# Editing a nanobody against an Acinetobacter DUF4440 domain-containing protein

Target, the DUF4440 domain-containing protein from Acinetobacter: MNKELIEQFEQSRFQALLDQDYELFKHLCDPDLTYVHSSGKVDNLNQYFEKLQNNYYEYLKIDYKINKVQIFDELVLVYAHFNAELLIQKQPATLNNLILAVLKRNGDELKLLASQPTPIK

Starting nanobody, numbered sequentially along its chain: QVQLVESGGRLVQTGGSLRLSCAASGDLSSINAMGWFRQAPGKEREFVAAIFLRSGSTYYADSVAGRFTISRDNAKNTVALQMNSLKPEDTAIYYCAALGNSDDDGVLPYWGQGTQVTVSS

Structure prediction before any mutation:
């Protein structure tokens, strides 16, 4: 497990959102995903996947810069700066957040287990 | 502190054209997009057009697509709305908006004071 594999995984999951390939995005997530939104609302995998499929979120541009990575036997913690241009319920919006992403490891295979934002003011 | 000053609203005839302008000042470092919303009498404020400042991408409400064009003067922090083929249903107070970091439940823009557009039959 190295930083390059982690960067490639994160790039793939965001590219899946940009391509609207939500089946791929779902495959890159752990079944027990906890997705926290900047509003404080919490989705499980099925709830977030349904929102994506129904175009509640439509991601137009994503910039994701990894600041720090911590690698453990079963988990990877990714600390990153997340910027997005998107539509939320067909209205233009921007997100500018610091993100903690928790990735579950199975050897060199990764799945998104949790995502927690802190909005940058 | 973000201040937005709109100009250009007036009375025009159906089929006419009008250009609105919005000058932004203050601390713009947290602003990721600018745009226009409008409010007709007895209706809720609705989205019209936006430009994302980093990418230059534009987005329009379906009701104005192909008739309105949003543009930006990079040197002056000014956003303009060119409105062509105006209809009586375009009559509204038009508000300039500056959009920072959003939460996932909505957009929290800074607002100008508005400029009245009236389209006569």
């Amino acid at each position: 497990m190295n930083k390059e594999l982690i960067e490639q995984f994160e790039q793939s999951r965001f590219q899946a959102l940009l391509d609207q390939d939500y089946e791929l995005f779902k495959h890159l997530c752990d079944p027990d995903l906890t997705y926290v939104h900047s509003s404080g609302k919490v989705d499980n995998l099925n709830q977030y996947f349904e929102k994506l499929q129904n175009n509640y979120y439509e991601y137009l541009k994503i910039d994701y810069k990894i600041n720090k990575v911590q690698i453990f036997d079963e988990l990877v913690l990714v600390y990153a700066h997340f910027n997005a241009e998107l539509l939320i319920q067909k209205q233009p919006a921007t997100l500018n957040n610091l993100i903690l992403a928790v990735l579950k490891r199975n050897g060199d295979e990764l799945k998104l287990l949790a995502s927690q934002p802190t909005p940058i003011k | 502190q973000v201040q937005l000053v709109e100009s250009g609203g007036r009375l025009v005839q159906t089929g006419g054209s009008l250009r609105l302008s919005c000058a932004a000042s203050g601390d713009l470092s947290s602003i990721n997009a600018m745009g226009w919303f409008r409010q007709a009498p007895g209706k809720e404020r609705e989205f019209v057009a936006a430009i994302f400042l980093r990418s230059g991408s534009t987005y329009y409400a379906d009701s104005v697509a192909g008739r309105f064009t949003i543009s930006r003067d990079n040197a002056k922090n000014t956003v303009a709305l060119q409105m062509n083929s105006l209809k009586p249903e375009d009559t509204a107070i038009y508000y300039c908006a500056a959009l920072g970091n959003s939460d996932d439940d909505g957009v929290l823009p800074y607002w100008g004071q508005g400029t009245q557009v009236t389209v006569s039959s």

All structures, and every verdict on whether an edit strengthened or weakened binding, came from computation rather than experiment.

## The CDR loops around target Thr94

The first mutant combined N32S, F52E and S102Q. Binder Asn32 and Ser102 had hydrogen-bonded to target Thr94, while Phe52 lay against target Glu85, Pro92 and Thr94. Predicted affinity fell. No reliable binding pose emerged, and no single edit could be blamed.

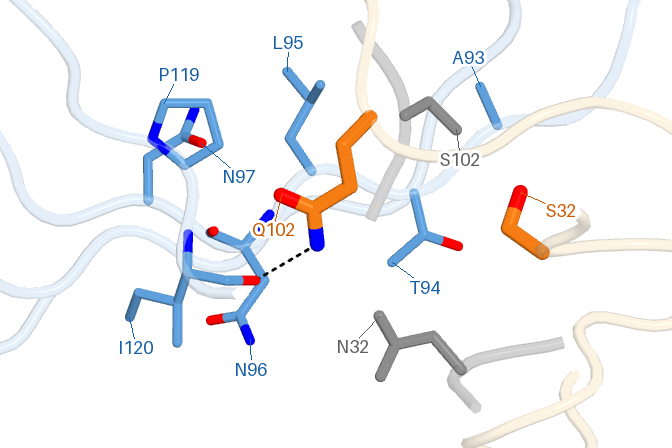
S102Q and N32S are shown near target Thr94, Leu95 and Asn96, with old side chains gray, new ones orange and target residues blue. Dashes in these pictures mark polar contacts in a single prediction; some don't hold up in repeat predictions, and the text doesn't count them.

F52L alone changed the ring that covered target Glu85, Pro92 and Thr94. This mutant came out behind in the prediction. Its placement was uncertain, but a branched leucine probably could not replace a flat aromatic face against proline.

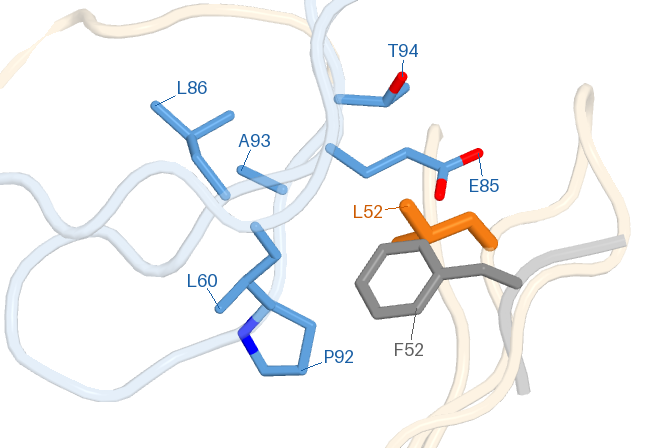
F52L is shown with target Leu60, Glu85, Pro92 and Thr94.

F52G, G100E and S102A altered the same ring, a glycine that grazed target Thr94, and the serine bonded to that threonine's backbone. The set was predicted to destabilize the complex. It gave no dependable pose, and losing the ring may have been enough to explain the result.

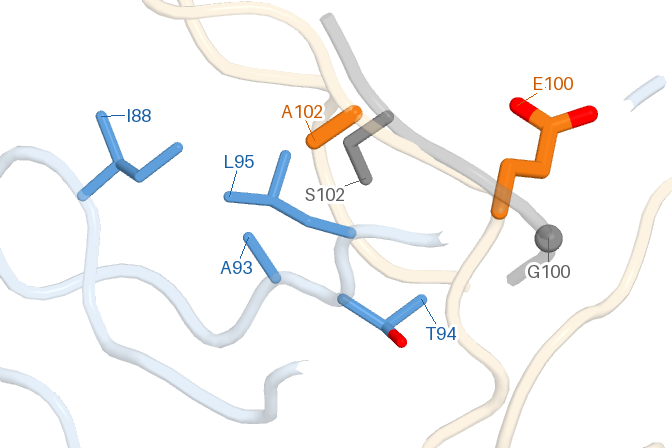
S102A and G100E appear beside target Ala93, Thr94 and Leu95.

N32Q lengthened by one methylene the side chain that touched and hydrogen-bonded to target Thr94. Predicted affinity rose sharply, and this mutant became the current lead. Gln32 still rested on Thr94 but now bonded to target Asn83, and binder Ser55 gained a backbone hydrogen bond to target Glu85. The longer amide apparently reached a new partner without giving up its packing.

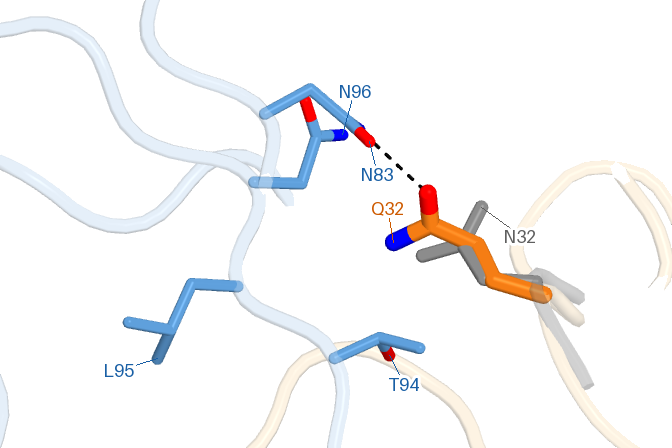
N32Q is shown with target Asn83 and Thr94.

## CDR3 and the neighboring CDR1 and CDR2 contacts

R54G, G106E and V107I came next. Binder Arg54 had formed a salt bridge with target Asp63 and touched Asn83, Gly106 had brushed target Ile88, and Val107 had met target Ala93. The mutant was expected to be a weaker binder than the current lead. Ile107 spread across target Ile88, Gln91 and Ala93, but Gly54 and Glu106 found no lasting partners. The lost salt bridge may have outweighed the added packing.

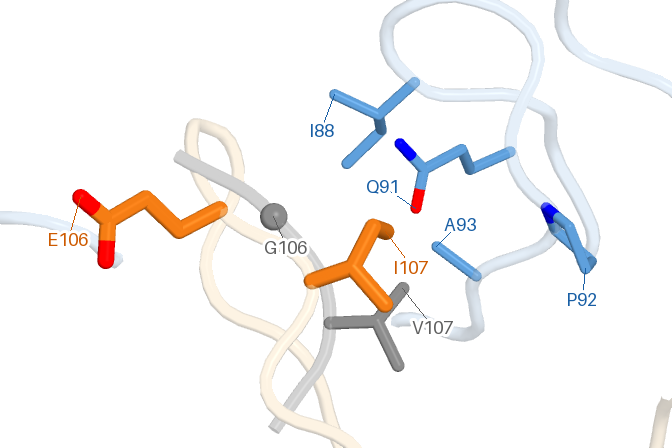
V107I and G106E appear with target Ile88, Gln91 and Ala93.

N101L, D103S and D104F rewrote the middle of CDR3. Binder Asn101 had hydrogen-bonded to target Asn97 and the backbones of Asn96 and Ile120. Asp103 had touched target Ser39, while Asp104 had bonded to target His37 and Ser38 and leaned on Tyr57. Predicted affinity fell steeply. No trustworthy pose remained, plausibly because hydrophobic side chains could not satisfy these polar partners.

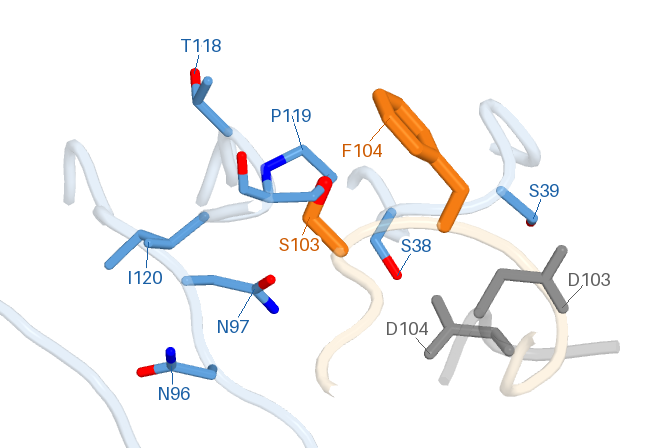
D104F and D103S are overlaid on the earlier pose near target Ser38, Ser39 and Ile120.

N101T changed only the asparagine bonded to target Asn96, Asn97 and Ile120. It was predicted to destabilize the complex. Thr101 merely skimmed target Thr94, and the more distant links to target Asn83 and Asp63 disappeared. In this setting, threonine seemed too short to reach asparagine's partners.

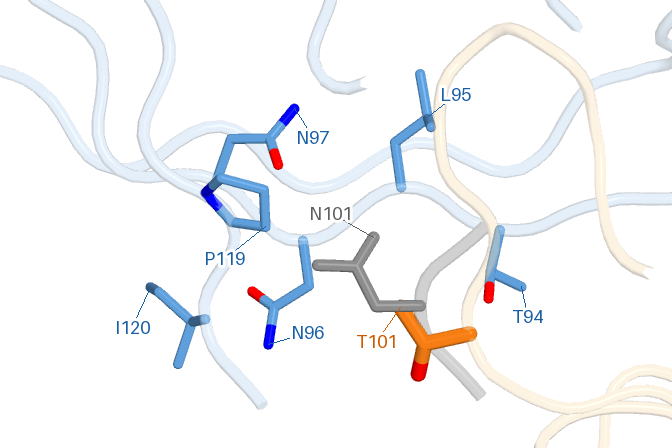
N101T is shown with target Thr94, Asn96, Asn97 and Ile120.

Q32N, R54S and D103G shortened side chains that had engaged target Asn83, Asp63 and Ser39, respectively. The mutant came out far behind in the prediction. Asn32 bonded to target Thr94 again, Ser54 held no stable contact, and Gly103 made only glancing ones. Undoing N32Q probably contributed, although the other losses could not be separated from it.

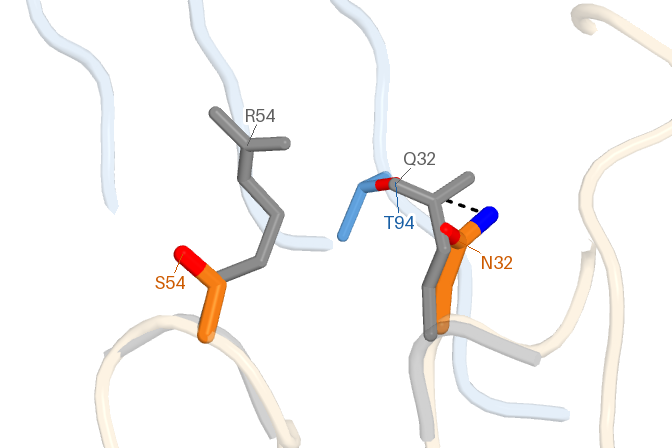
Q32N and R54S appear with target Thr94, the old binder overlaid on the new pose.

Q32D, F52Y and N101L replaced the binder's partners for target Asn83, Pro92 and Asn96, respectively. A much weaker binder was expected. The complex could not be modelled with confidence, so the added charge, the extra hydroxyl and the lost amide at 101 all remained possible causes.

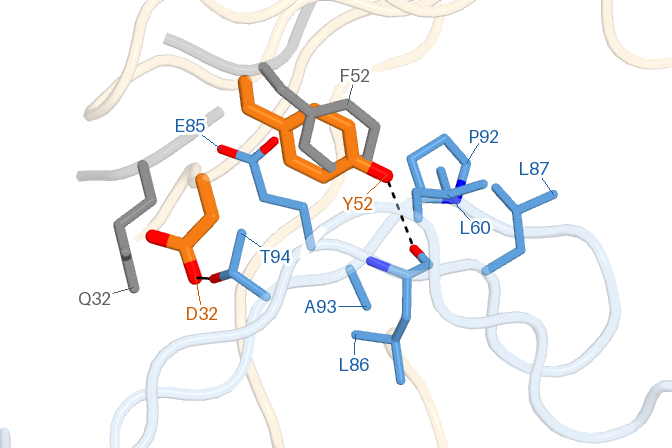
F52Y and Q32D are shown near target Leu60, Glu85, Pro92 and Thr94.

## The polar patch around target Ser39 and Lys41

In the mutant carrying A50L, L99Y and D105K, the old Ala50 and Leu99 had touched target Pro92, and Asp105 had formed a salt bridge with target Lys41. Predicted affinity dropped sharply. Leu50 and Tyr99 still met Pro92, but the pose shifted and Lys105 disengaged. Placing a positive charge near a target lysine was a likely cost.

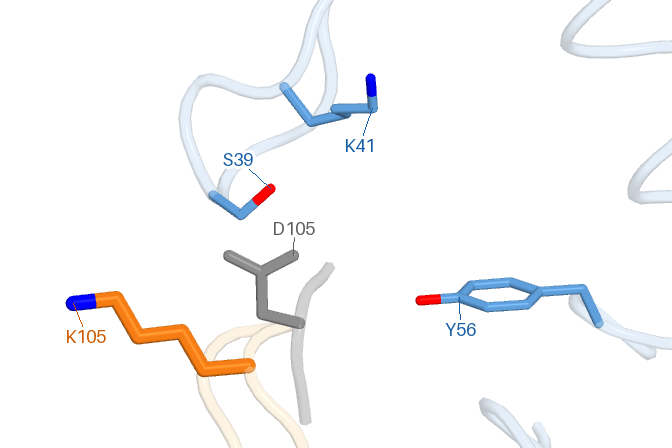
D105K is shown with target Ser39, Lys41 and Tyr56.

R54Q, G100R and D105G changed the residues paired with target Asp63 and Lys41, along with Gly100, whose backbone bonded to target Thr94. Together they were predicted to destabilize the complex greatly. Neither Gln54 nor Arg100 kept a steady contact, and Gly105 only brushed target Ser39. Removing the salt bridges offered a plausible explanation.

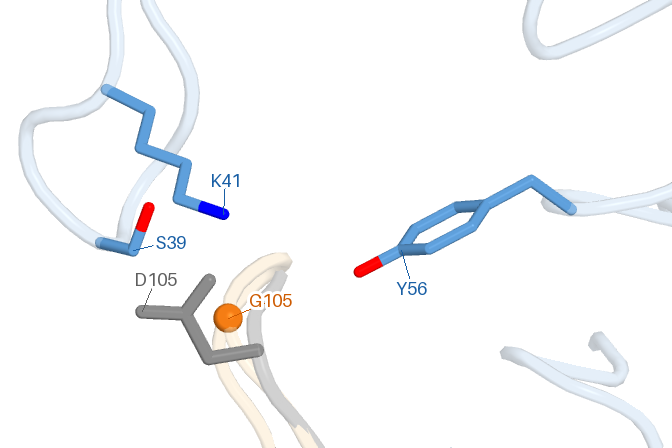
D105G appears beside target Ser39, Lys41 and Tyr56.

D103N neutralized the aspartate resting on target Ser39. The mutant came out behind the current lead in the prediction. Asn103 made only faint contact with target Ser38, Ser39 and Leu95. Because the shape hardly changed, the charge probably mattered, although Asp103 had shown no salt bridge to explain this.

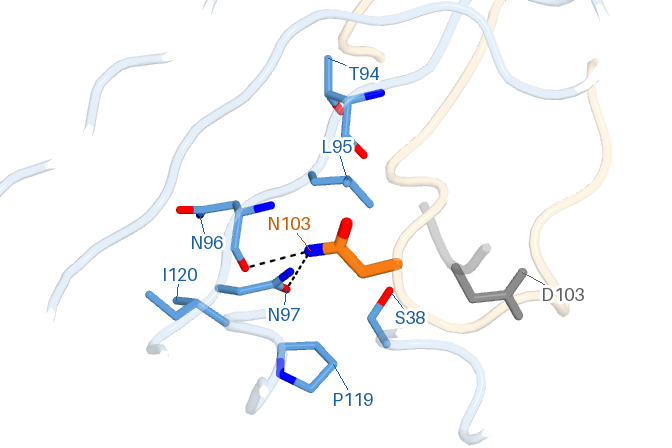
D103N is shown with target Ser38, Leu95 and Asn96.

S102K replaced the serine hydrogen-bonded to the backbone of target Thr94. Predicted affinity fell. Lys102 found no stable partner, and the binder moved, losing its links to target Asn83 and Asp63. The small serine seemed to help hold this particular pose.

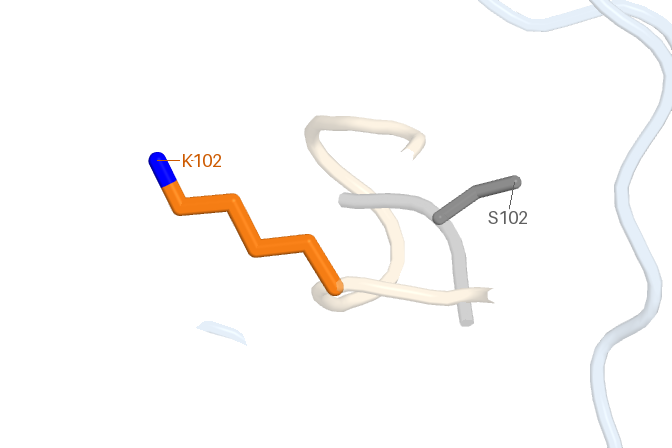
S102K is shown with the old binder overlaid on the new pose and no target residue near enough to draw.

D104N, D105T and G106F altered the aspartates engaging target His37 and Lys41 and the glycine near target Ile88. This mutant was expected to be a far weaker binder. No credible pose was found; lost negative charge, added bulk or reduced loop flexibility could each have contributed.

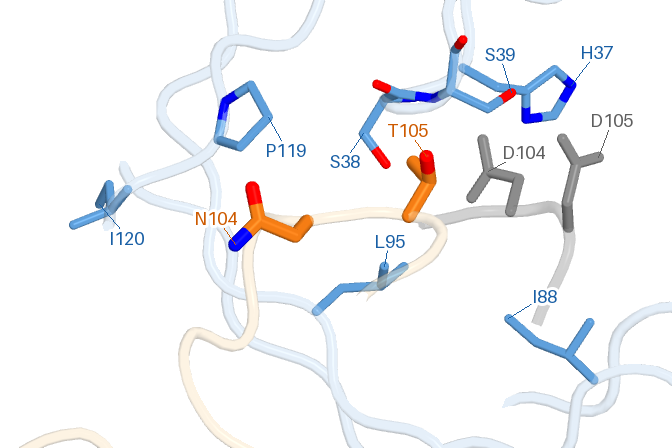
D104N and D105T are overlaid on the earlier pose near target His37, Ser38 and Ser39.

## The target strand from Gln91 to Leu95

L99F, G100D and N101T changed consecutive binder residues. Leu99 had touched target Pro92, Gly100 had bonded to target Thr94, and Asn101 had reached target Asn96, Asn97 and Ile120. The combination was predicted to stabilize the complex and became the current lead.

In a shifted pose, Phe99 covered target Gln91 and Pro92, while Thr101 touched target Ala93 and bonded to the Thr94 backbone. Asp100 had no lasting partner. Binder Ser57 gained a hydrogen bond to target Glu85, whereas the Asn83 hydrogen bond and Asp63 salt bridge were lost. Since N101T alone had been unfavorable, the neighboring edits probably allowed an arrangement that suited threonine.

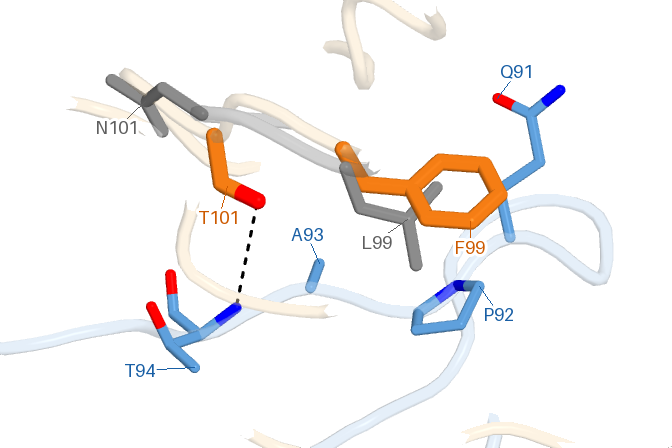
N101T and L99F appear along target Gln91 to Thr94, with the old binder overlaid on the new pose.

Q32N, S102L and P109A followed. In the current lead, Gln32 bonded to target Thr94, Ser102 no longer had a steady partner, and Pro109 grazed target Gln91. The mutant came out ahead in the prediction, and its edits were kept. Asn32 rested on Thr94, Leu102 stayed unengaged, and Ala109 still skimmed Gln91, while binder Asp105 lost its salt bridge to target Lys41. These contacts did not explain the gain, although the earlier shift may have freed positions 32 and 102 to change.

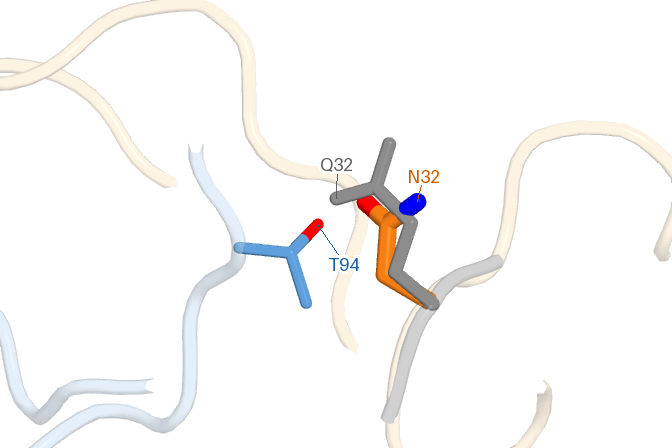
Q32N is shown beside target Thr94.

## The interface as a whole

This last mutant was the best design overall: QVQLVESGGRLVQTGGSLRLSCAASGDLSSINAMGWFRQAPGKEREFVAAIFLRSGSTYYADSVAGRFTISRDNAKNTVALQMNSLKPEDTAIYYCAAFDTLDDDGVLAYWGQGTQVTVSS

It carried L99F, G100D, N101T, S102L and P109A, with position 32 restored to asparagine. Its interface was modelled with confidence, and its predicted affinity was far above that of the starting nanobody.

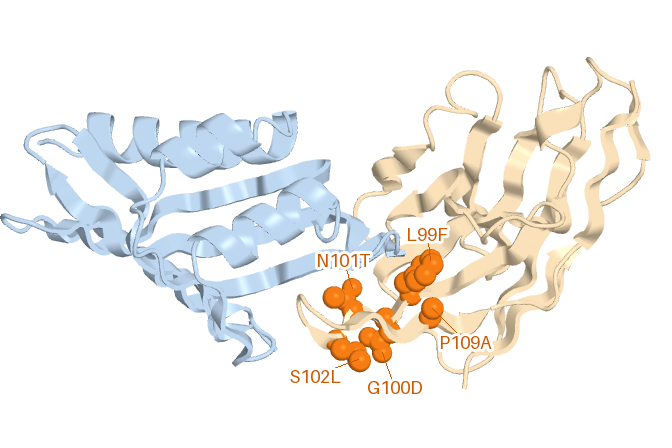
The final complex is shown with the target pale blue, the binder pale orange and side chains that differ from the start as orange spheres.

The predictions favored a binder that covered the target strand around Pro92 with nonpolar side chains: Phe37, Ala50, Phe52, Phe99 and Val107. Phe52 had the clearest support, since every mutant replacing it fell behind, including leucine alone. Hydroxyl groups bordered this packing, with binder Ser55, Ser57 and Tyr59 bonding to target Glu85, and Thr101 to the backbone of target Thr94.

At the polar patch, the predictions favored aspartates at binder positions 103 to 105. Asp103 lay against target Ser38 and Ser39, Asp104 bonded to target His37 and Ser38, and Asp105 bonded to target Ser39, Tyr56 and Tyr57 while pairing with Lys51. Mutants that removed or reversed these charges were consistently disfavored, though only position 103 was tested alone.

Other preferences appeared to depend on the pose. Binder Gln32, Asn101 and Ser102 suited the earlier arrangement, yet all were replaced in the best design. The predictions therefore favored judging those positions alongside their neighbors, while avoiding loss of the Phe52 ring or the acidic stretch of CDR3.